Mutating an antibody Fv against a Chloroflexota RNA-binding protein

The target is an RNA-binding protein from Chloroflexota, or possibly a single domain of one. The site is made mostly of β-strands and their adjoining loops, and it offers an antibody both backbone to hydrogen-bond with and a mix of hydrophobic and charged side chains.

Target sequence: MVAKEGKMCLAKVYLSTNGQRELLVEEVTSLKIEGKMLHLRTLFGEQKEIAAAVREVDFQNSTITLDKLG

Starting Fv: VH: QVQLVQSGAEVKKPGSSVKVSCKASGGTLRKQAISWVRQAPGQGLEWMGWIISFGNLENYAQKFQGRVIITADESSNTAYMELNSLKSEDTAVYYCAKNEFRGRGSIGYPGGMPIDIWGQGTMVTVSS VL: DIVLTQTPLSLPVSLGDQASISCRSSQSLLDSDGNTYLHWYLQKPGQSPKLLIYKVSNRYSGVPDRFSGSGSGTDFTLKISRVEAEDLGVYFCSQTRYNDPVTFGAGTKLELK

Here is the predicted structure of the unmutated complex.
């Protein structure tokens, strides 16, 4: 179940590589897609950039799975 | 059925910013992709980006990178588009529009389904 | 970005004519799930766009059967078997392929001669 308070949804973001899924970042409050670059921000203010595509979003478990580009 | 109602027309000066609201009624924005699409007078349609309010997943057209901010507030069932550093060529009708996020059960994908519900449009005029 | 090229840009017709509008994409719109994400919209003067056809050939609810879509890969066609006055306006193709920015064709204006 996503957060009940609007934008306070917290997600776990995984990177998929060779059929294996690795936790990349947790407590992500925003993920921004700009071209082939993703910009992630966490609840704690950490920011991360990765060249990846969004493969799927799991609304029940609040997870986002990425495929790395390049 | 969901209806999208946008804020009123605006006249702006170059260099300023505009923030257009898009309120949904008859349904929730949850699990919806809300797109912003603009149309300059006599011109075609230009997609600016979309947001899915879960996790604030946002996707922006490269042309608007750094100038557009798309947000959503689930508590008020309203999406917003803010466009900064306005120029005269930003004069356009701005539409919000929605489609369901494509998926199976709790799993979704970021594309696929067409936009099917459009707001009425908001005219933004940028002139000095 | 995937570029959609519509031809013609203007299509003068008489009522009752058949009309045909082409949309060509710079890349295949066929996705790994077997769907092709090419759609058609009509925008009448002073109105928001309205969905006509989705995924190449599926008519949206309430769209008359005189509208049909066809094509595959990169080449797509919208046909109107007998143009009526309510069909006049600008037609856009659009694509929503996975992980690509949404793009639109430049539009085709269907107008009376």
């Amino acid at each position: 179940m996503v957060a009940k308070e609007g934008k306070m949804c917290l997600a776990k973001v995984y990177l998929s590589t060779n059929g294996q899924r690795e936790l990349l970042v947790e407590e992500v409050t925003s993920l921004k897609i700009e071209g082939k670059m993703l910009h992630l921000r966490t609840l704690f203010g950490e920011q991360k950039e990765i060249a990846a595509a969004v493969r799927e979003v799991d609304f029940q478990n609040s997870t986002i799975t990425l495929d790395k580009l390049g | 059925q969901v209806q999208l109602v946008q804020s009123g027309a605006e006249v702006k000066k170059p260099g300023s910013s505009v923030k257009v609201s898009c309120k949904a009624s008859g349904g929730t924005l949850r699990k919806q992709a809300i797109s912003w699409v603009r149309q300059a007078p006599g011109q075609g349609l230009e997609w600016m980006g979309w947001i899915i309010s879960f996790g604030n997943l946002e996707n922006y057209a490269q042309k608007f990178q750094g100038r557009v901010i798309i947000t959503a507030d689930e508590s008020s069932n309203t999406a917003y588009m803010e466009l900064n550093s306005l120029k005269s060529e930003d004069t356009a009708v701005y539409y919000c529009a929605k489609n369901e996020f494509r998926g199976r059960g709790s799993i979704g994908y970021p594309g696929g389904m067409p936009i099917d519900i459009w707001g009425q449009g908001t005219m933004v005029t940028v002139s000095s | 970005d995937i570029v959609l090229t519509q031809t013609p840009l203007s299509l003068p017709v008489s009522l009752g004519d058949q009309a045909s509008i082409s949309c060509r994409s710079s890349q295949s719109l066929l996705d790994s799930d077997g769907n092709t994400y090419l759609h058609w919209y009509l925008q009448k003067p002073g109105q928001s766009p309205k969905l006509l056809i989705y995924k190449v050939s599926n008519r949206y609810s309430g769209v008359p059967d005189r509208f049909s879509g066809s094509g595959s890969g990169t080449d797509f066609t919208l046909k109107i078997s007998r143009v009526e006055a309510e069909d006049l306006g600008v037609y856009f193709c659009s694509q929503t392929r996975y992980n690509d920015p949404v793009t639109f064709g430049a539009g085709t204006k269907l107008e009376l001669k």

Every structure and outcome here comes from computation, and none has been measured at the bench. Antibody residues are marked heavy or light and numbered sequentially along each chain, without a standard antibody scheme.

In the starting model the heavy chain makes nearly all the contacts. CDR-H2 and the framework just after it pair with the backbone of target L31 and I33, while CDR-H3 pairs with the backbone of target V57 and F59. Heavy K31, I52, F54 and F101 gather around the side chain of target F59, and light N99 reaches target A53 and V54. Each mutant is made from the best design so far, the incumbent, and is judged against it.

1. Modeling suggests that with heavy R30S the Fv keeps about the same affinity for the target. This CDR-H1 arginine has no lasting contact with the target, and neither does the serine. Removing a long, positive side chain apparently costs little when it has no partner. The starting design remains the incumbent.

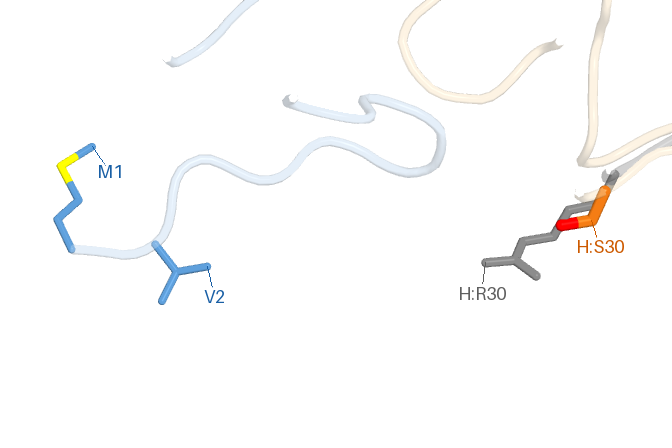
Heavy R30S, with the old side chain in gray, the new one in orange, and target M1 and V2 in blue. The close-ups each come from a single predicted structure, whose polar contacts are dashed; the discussion ignores those that don't recur across predictions.

2. Introduce heavy R30K and what you get is no real shift in predicted binding. Lysine keeps the charge and, like arginine, finds nothing to hold. Light Y98 settles against target V54 and R55 in this model, to no evident benefit. Heavy position 30 seems indifferent among the side chains tried, and the arginine stays.

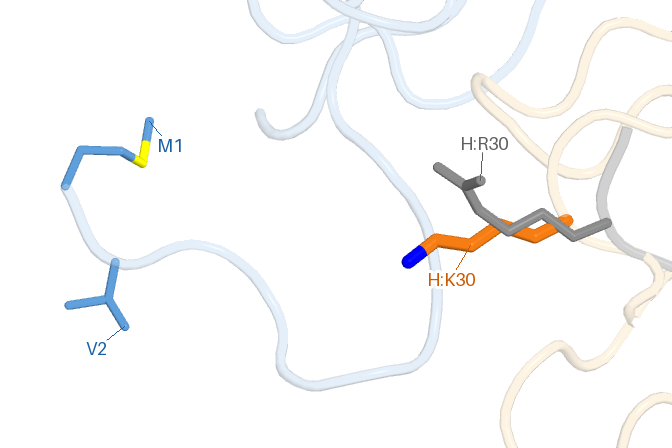
Heavy R30K, shown with target M1 and V2.

3. The computed outcome of heavy G108I for engagement of the target is a large improvement. The glycine, in CDR-H3, offers only a backbone hydrogen bond to target V57. Isoleucine keeps that bond and lays its side chain against target F59, while heavy F101 loses its contact with that residue. I infer that the gain comes from covering an aromatic ring right beside the paired backbone, perhaps helped by isoleucine's preference for an extended conformation. This mutant becomes the incumbent.

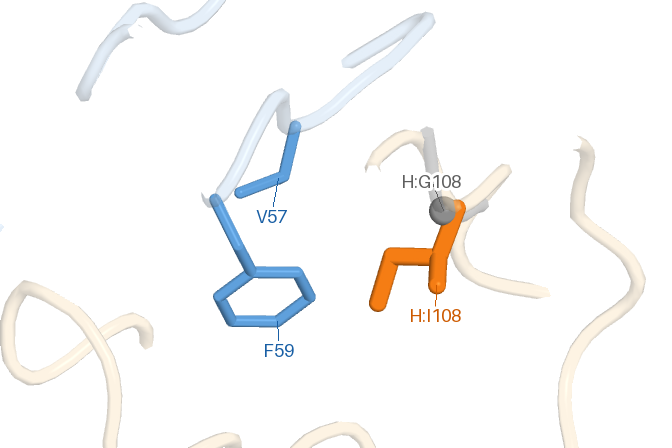
Heavy G108I, shown with target V57 and F59.

4. The modeled grip of the heavy I107R mutant on the target loosens. In CDR-H3, heavy I107 lies across target E56 and D58. Arginine keeps both contacts and forms a salt bridge to target D58. Heavy Y109 also gains a hydrogen bond to target E56, and light Y98 reaches target A53 and V54. The contacts alone would suggest a gain, but a surface salt bridge may not repay the cost of desolvating and ordering an arginine. The isoleucine stays.

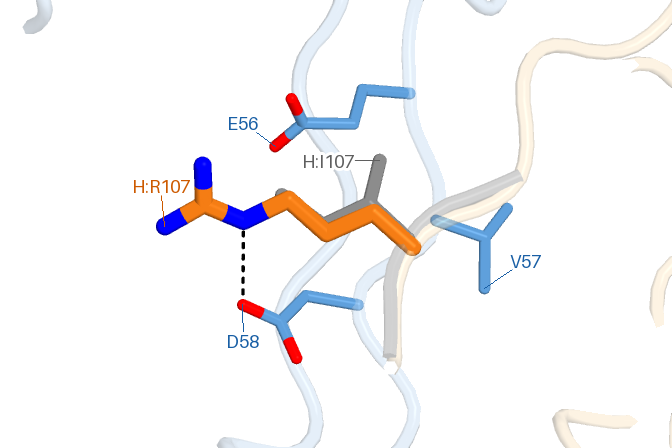
Heavy I107R, shown with target E56, V57 and D58.

5. I'd call heavy P110L a loser for predicted binding in this incumbent. The CDR-H3 proline rests on target V54. Leucine does too, and with the amide hydrogen that proline lacks, it adds a backbone hydrogen bond to target R55. However, the Fv shifts on the target, and heavy L57 in CDR-H2 comes away from target V54. That rearrangement may cost more than the new bond returns, and the mutation is set aside.

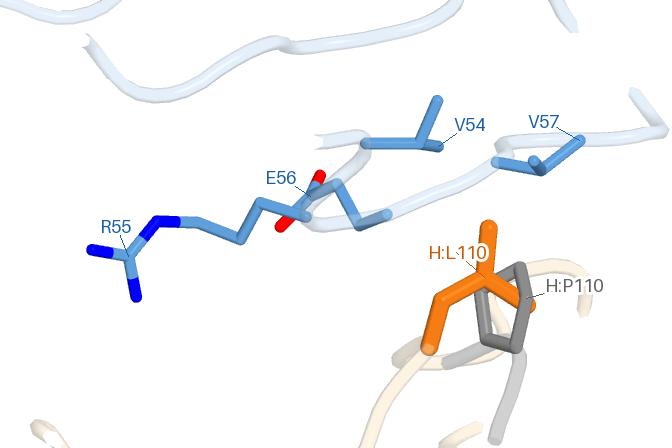
Heavy P110L, shown with target V54, R55, E56 and V57.

6. Binding to the target after heavy I108V is reduced, going by the prediction. Valine keeps the backbone bond to target V57 and still touches target F59, and light Y98 picks up hydrogen bonds to the backbone of target V54 and R55. Valine is β-branched like isoleucine but has one carbon fewer, so strand preference is probably not the whole story at this position. Fuller coverage of the ring seems to matter, and the incumbent keeps isoleucine.

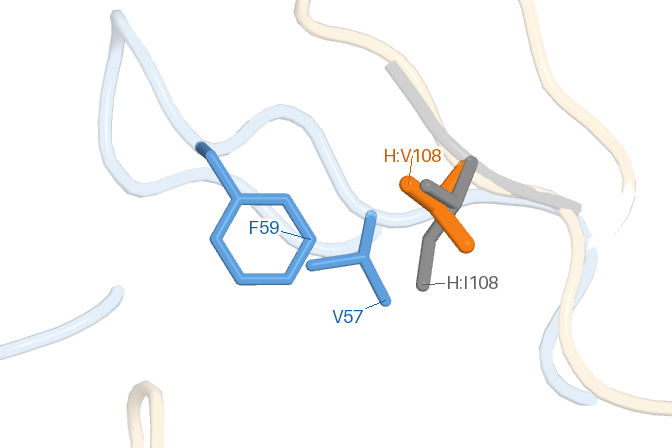
Heavy I108V, shown with target V57 and F59.

7. Modeling suggests that with heavy N59S the Fv loses a great deal of affinity. This CDR-H2 residue sits between heavy E58 and Y60, both of which pair with the target backbone. Asparagine and serine each lie against target I33, so the contacts don't explain the size of the drop. The shorter serine might cover that isoleucine less well, but this is a guess. The asparagine stays.

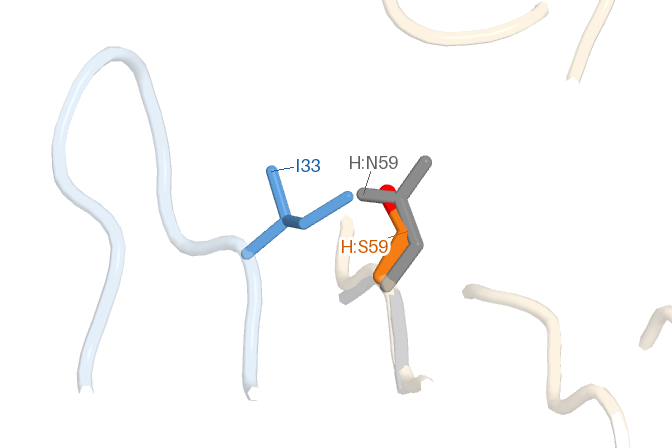
Heavy N59S, shown with target I33.

8. Introduce heavy Y109D and what you get is a steep decline in predicted binding. The CDR-H3 tyrosine leans on target E56, whereas aspartate gives up that contact and only grazes target R55. The mutation likely does harm twice, removing a broad packing surface and bringing a negative charge near a strand that carries target E56 and D58. The incumbent stands.

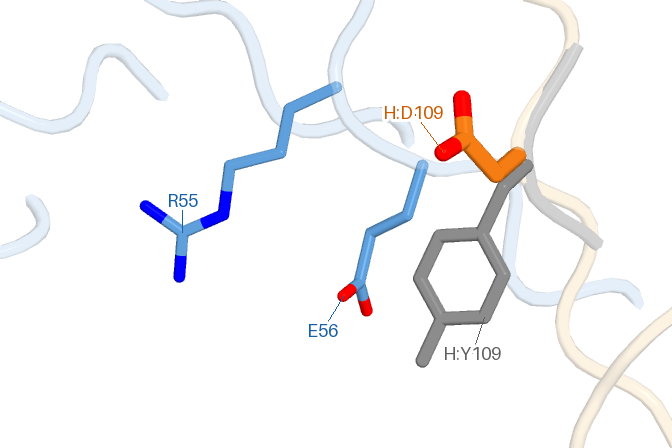
Heavy Y109D, shown with target R55 and E56.

9. The computed outcome of heavy G111D for engagement of the target is a loss. Neither residue at this CDR-H3 position stays in touch with the target, and the only contacts gained are those of light Y98 with target A53 and V54. The cause is presumably indirect: the loop may need glycine's backbone freedom, or may tolerate the charge poorly. The glycine is kept.

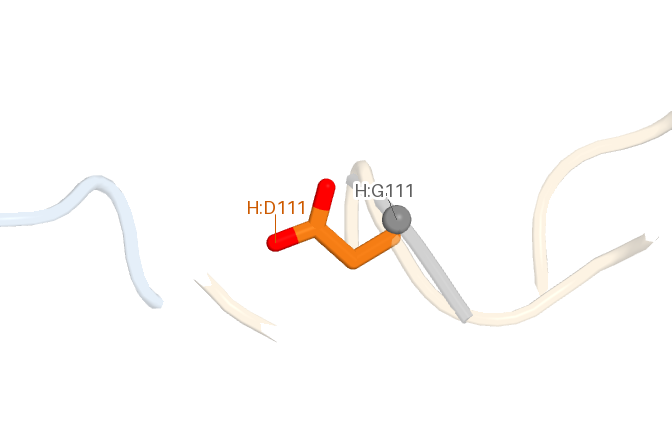
Heavy G111D, with no target residue near enough to be drawn.

10. The modeled grip of the heavy Y109N mutant on the target loosens. Asparagine trades the tyrosine's packing against target E56 for a hydrogen bond to the backbone of target R55, and light Y98 gains contacts with target V54 and R55. The penalty is milder than with the similarly sized aspartate, which fits the idea that losing the ring hurts and a negative charge hurts further. The tyrosine stays.

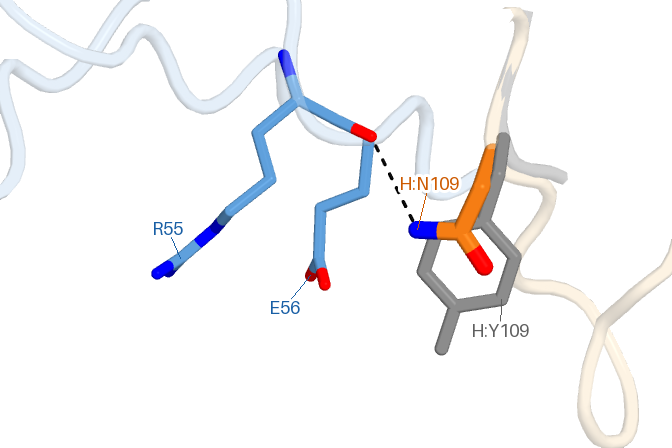
Heavy Y109N, shown with target R55 and E56.

11. I'd call heavy G55F a winner for predicted binding. The CDR-H2 glycine merely brushes target C9, T29, S30 and L31. Phenylalanine reaches in among target C9, A11, V57, F59, S62 and I64, a largely nonpolar pocket. Heavy R30 also makes contact with target G6, including a hydrogen bond to its backbone. Filling the pocket with a hydrophobic ring is the likelier source of the gain. The incumbent is now heavy G55F/G108I.

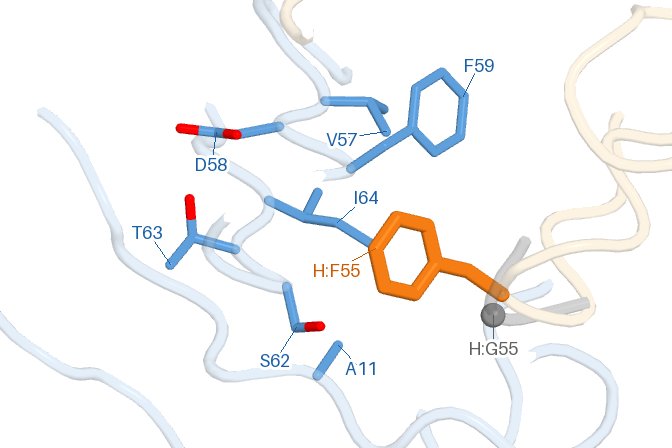
Heavy G55F, shown with target A11, V57, D58, F59, S62, T63 and I64.

12. Binding to the target after heavy P110L, this time made on heavy G55F/G108I, is predicted to improve. The proline here touches target V54 and V57. Leucine keeps both, adds target E56, and again forms the backbone bond to target R55. Heavy W50 gains contact with target I33 and heavy F55 with target T63, while heavy R30 lets go of target G6. The only sequence difference from the fifth mutant is heavy F55, which I suspect anchors CDR-H2 so that the new bond can form without displacing the Fv. The leucine is carried forward.

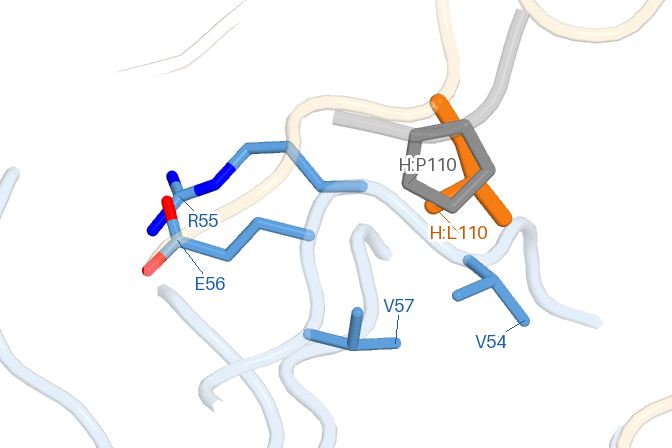
Heavy P110L, shown with target V54, R55, E56 and V57.

13. Modeling suggests that with heavy K31E the Fv retains about the same affinity. Both side chains at this CDR-H1 position lie against target F59, probably through their aliphatic portions, which would explain why reversing the charge matters so little. Heavy F101 returns to target F59 and heavy F55 slips off target C9, with no clear net effect. The incumbent keeps its lysine.

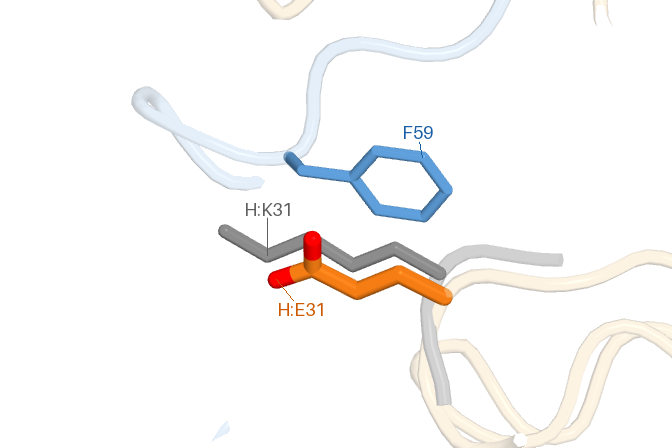
Heavy K31E, shown with target F59.

14. Introduce heavy F55Y and what you get is a sharp decline in predicted binding. Tyrosine occupies much the same pocket, against target C9, A11, V57, F59, S62 and I64. Where phenylalanine simply touches target D58 and T63, tyrosine hydrogen-bonds to their backbone. My reading is that those bonds cannot pay for stripping water from a hydroxyl and fitting it into a snug, mostly nonpolar space. The phenylalanine stays.

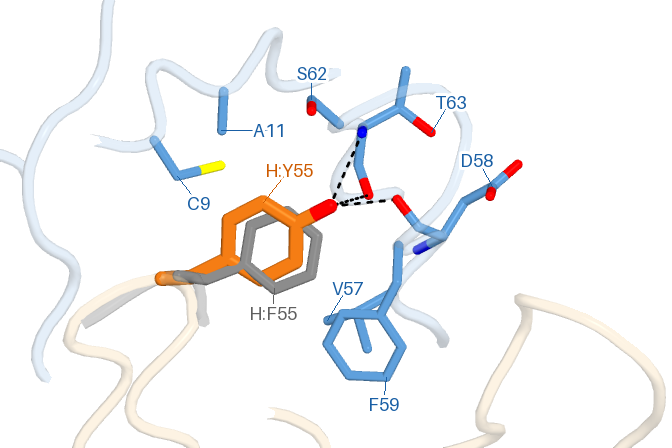
Heavy F55Y, shown with target C9, A11, V57, D58, F59, S62 and T63.

15. The computed outcome of heavy S53D for engagement of the target is essentially no change. Although its CDR-H2 neighbors are in the interface, neither serine nor aspartate makes a persistent target contact here, so the added charge probably has little to act on. The incumbent stands.

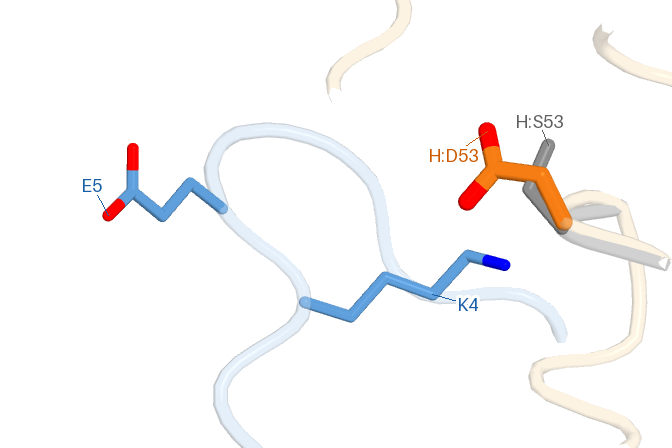
Heavy S53D, shown with target K4 and E5.

The best design overall is heavy G55F/G108I/P110L, with the light chain unchanged. It is predicted to bind far better than the starting Fv, and its interface is modeled with confidence.

Final Fv: VH: QVQLVQSGAEVKKPGSSVKVSCKASGGTLRKQAISWVRQAPGQGLEWMGWIISFFNLENYAQKFQGRVIITADESSNTAYMELNSLKSEDTAVYYCAKNEFRGRGSIIYLGGMPIDIWGQGTMVTVSS VL: DIVLTQTPLSLPVSLGDQASISCRSSQSLLDSDGNTYLHWYLQKPGQSPKLLIYKVSNRYSGVPDRFSGSGSGTDFTLKISRVEAEDLGVYFCSQTRYNDPVTFGAGTKLELK

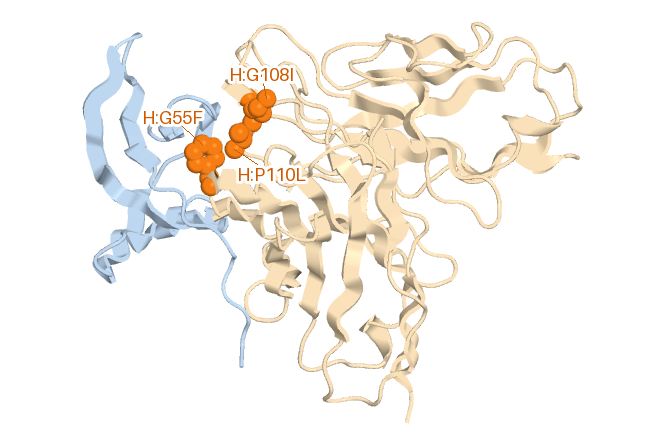
The whole final complex, with the target in pale blue, the Fv in pale orange, and the side chains changed by heavy G55F/G108I/P110L as orange spheres.

For this target, the predictions favor a binder that pairs with two stretches of backbone and packs hydrophobic side chains alongside them. Heavy N56, E58 and Y60 hold the backbone of target L31 and I33, while heavy S106, I108 and L110 hold that of target F59, V57 and R55. Heavy position 55 does best with phenylalanine in the pocket around target A11, V57 and I64. Heavy 108 prefers isoleucine to valine or glycine against target F59, and heavy 110 benefits from leucine only in the design that already has heavy F55. The models also favor keeping heavy N59 against target I33, heavy I107 and the aromatic heavy Y109 over target E56, and glycine at heavy 111.

The predictions argue against a hydroxyl on the ring at heavy 55, smaller side chains at heavy 59, 108 or 109, aspartate at heavy 109 or 111, and arginine at heavy 107 despite its acidic neighbors on the target. The substitutions tried at heavy 30, 31 and 53 make little difference. At this site an extra hydrogen bond or salt bridge is by itself a poor guide to predicted binding, and every mutation that helps also adds nonpolar packing.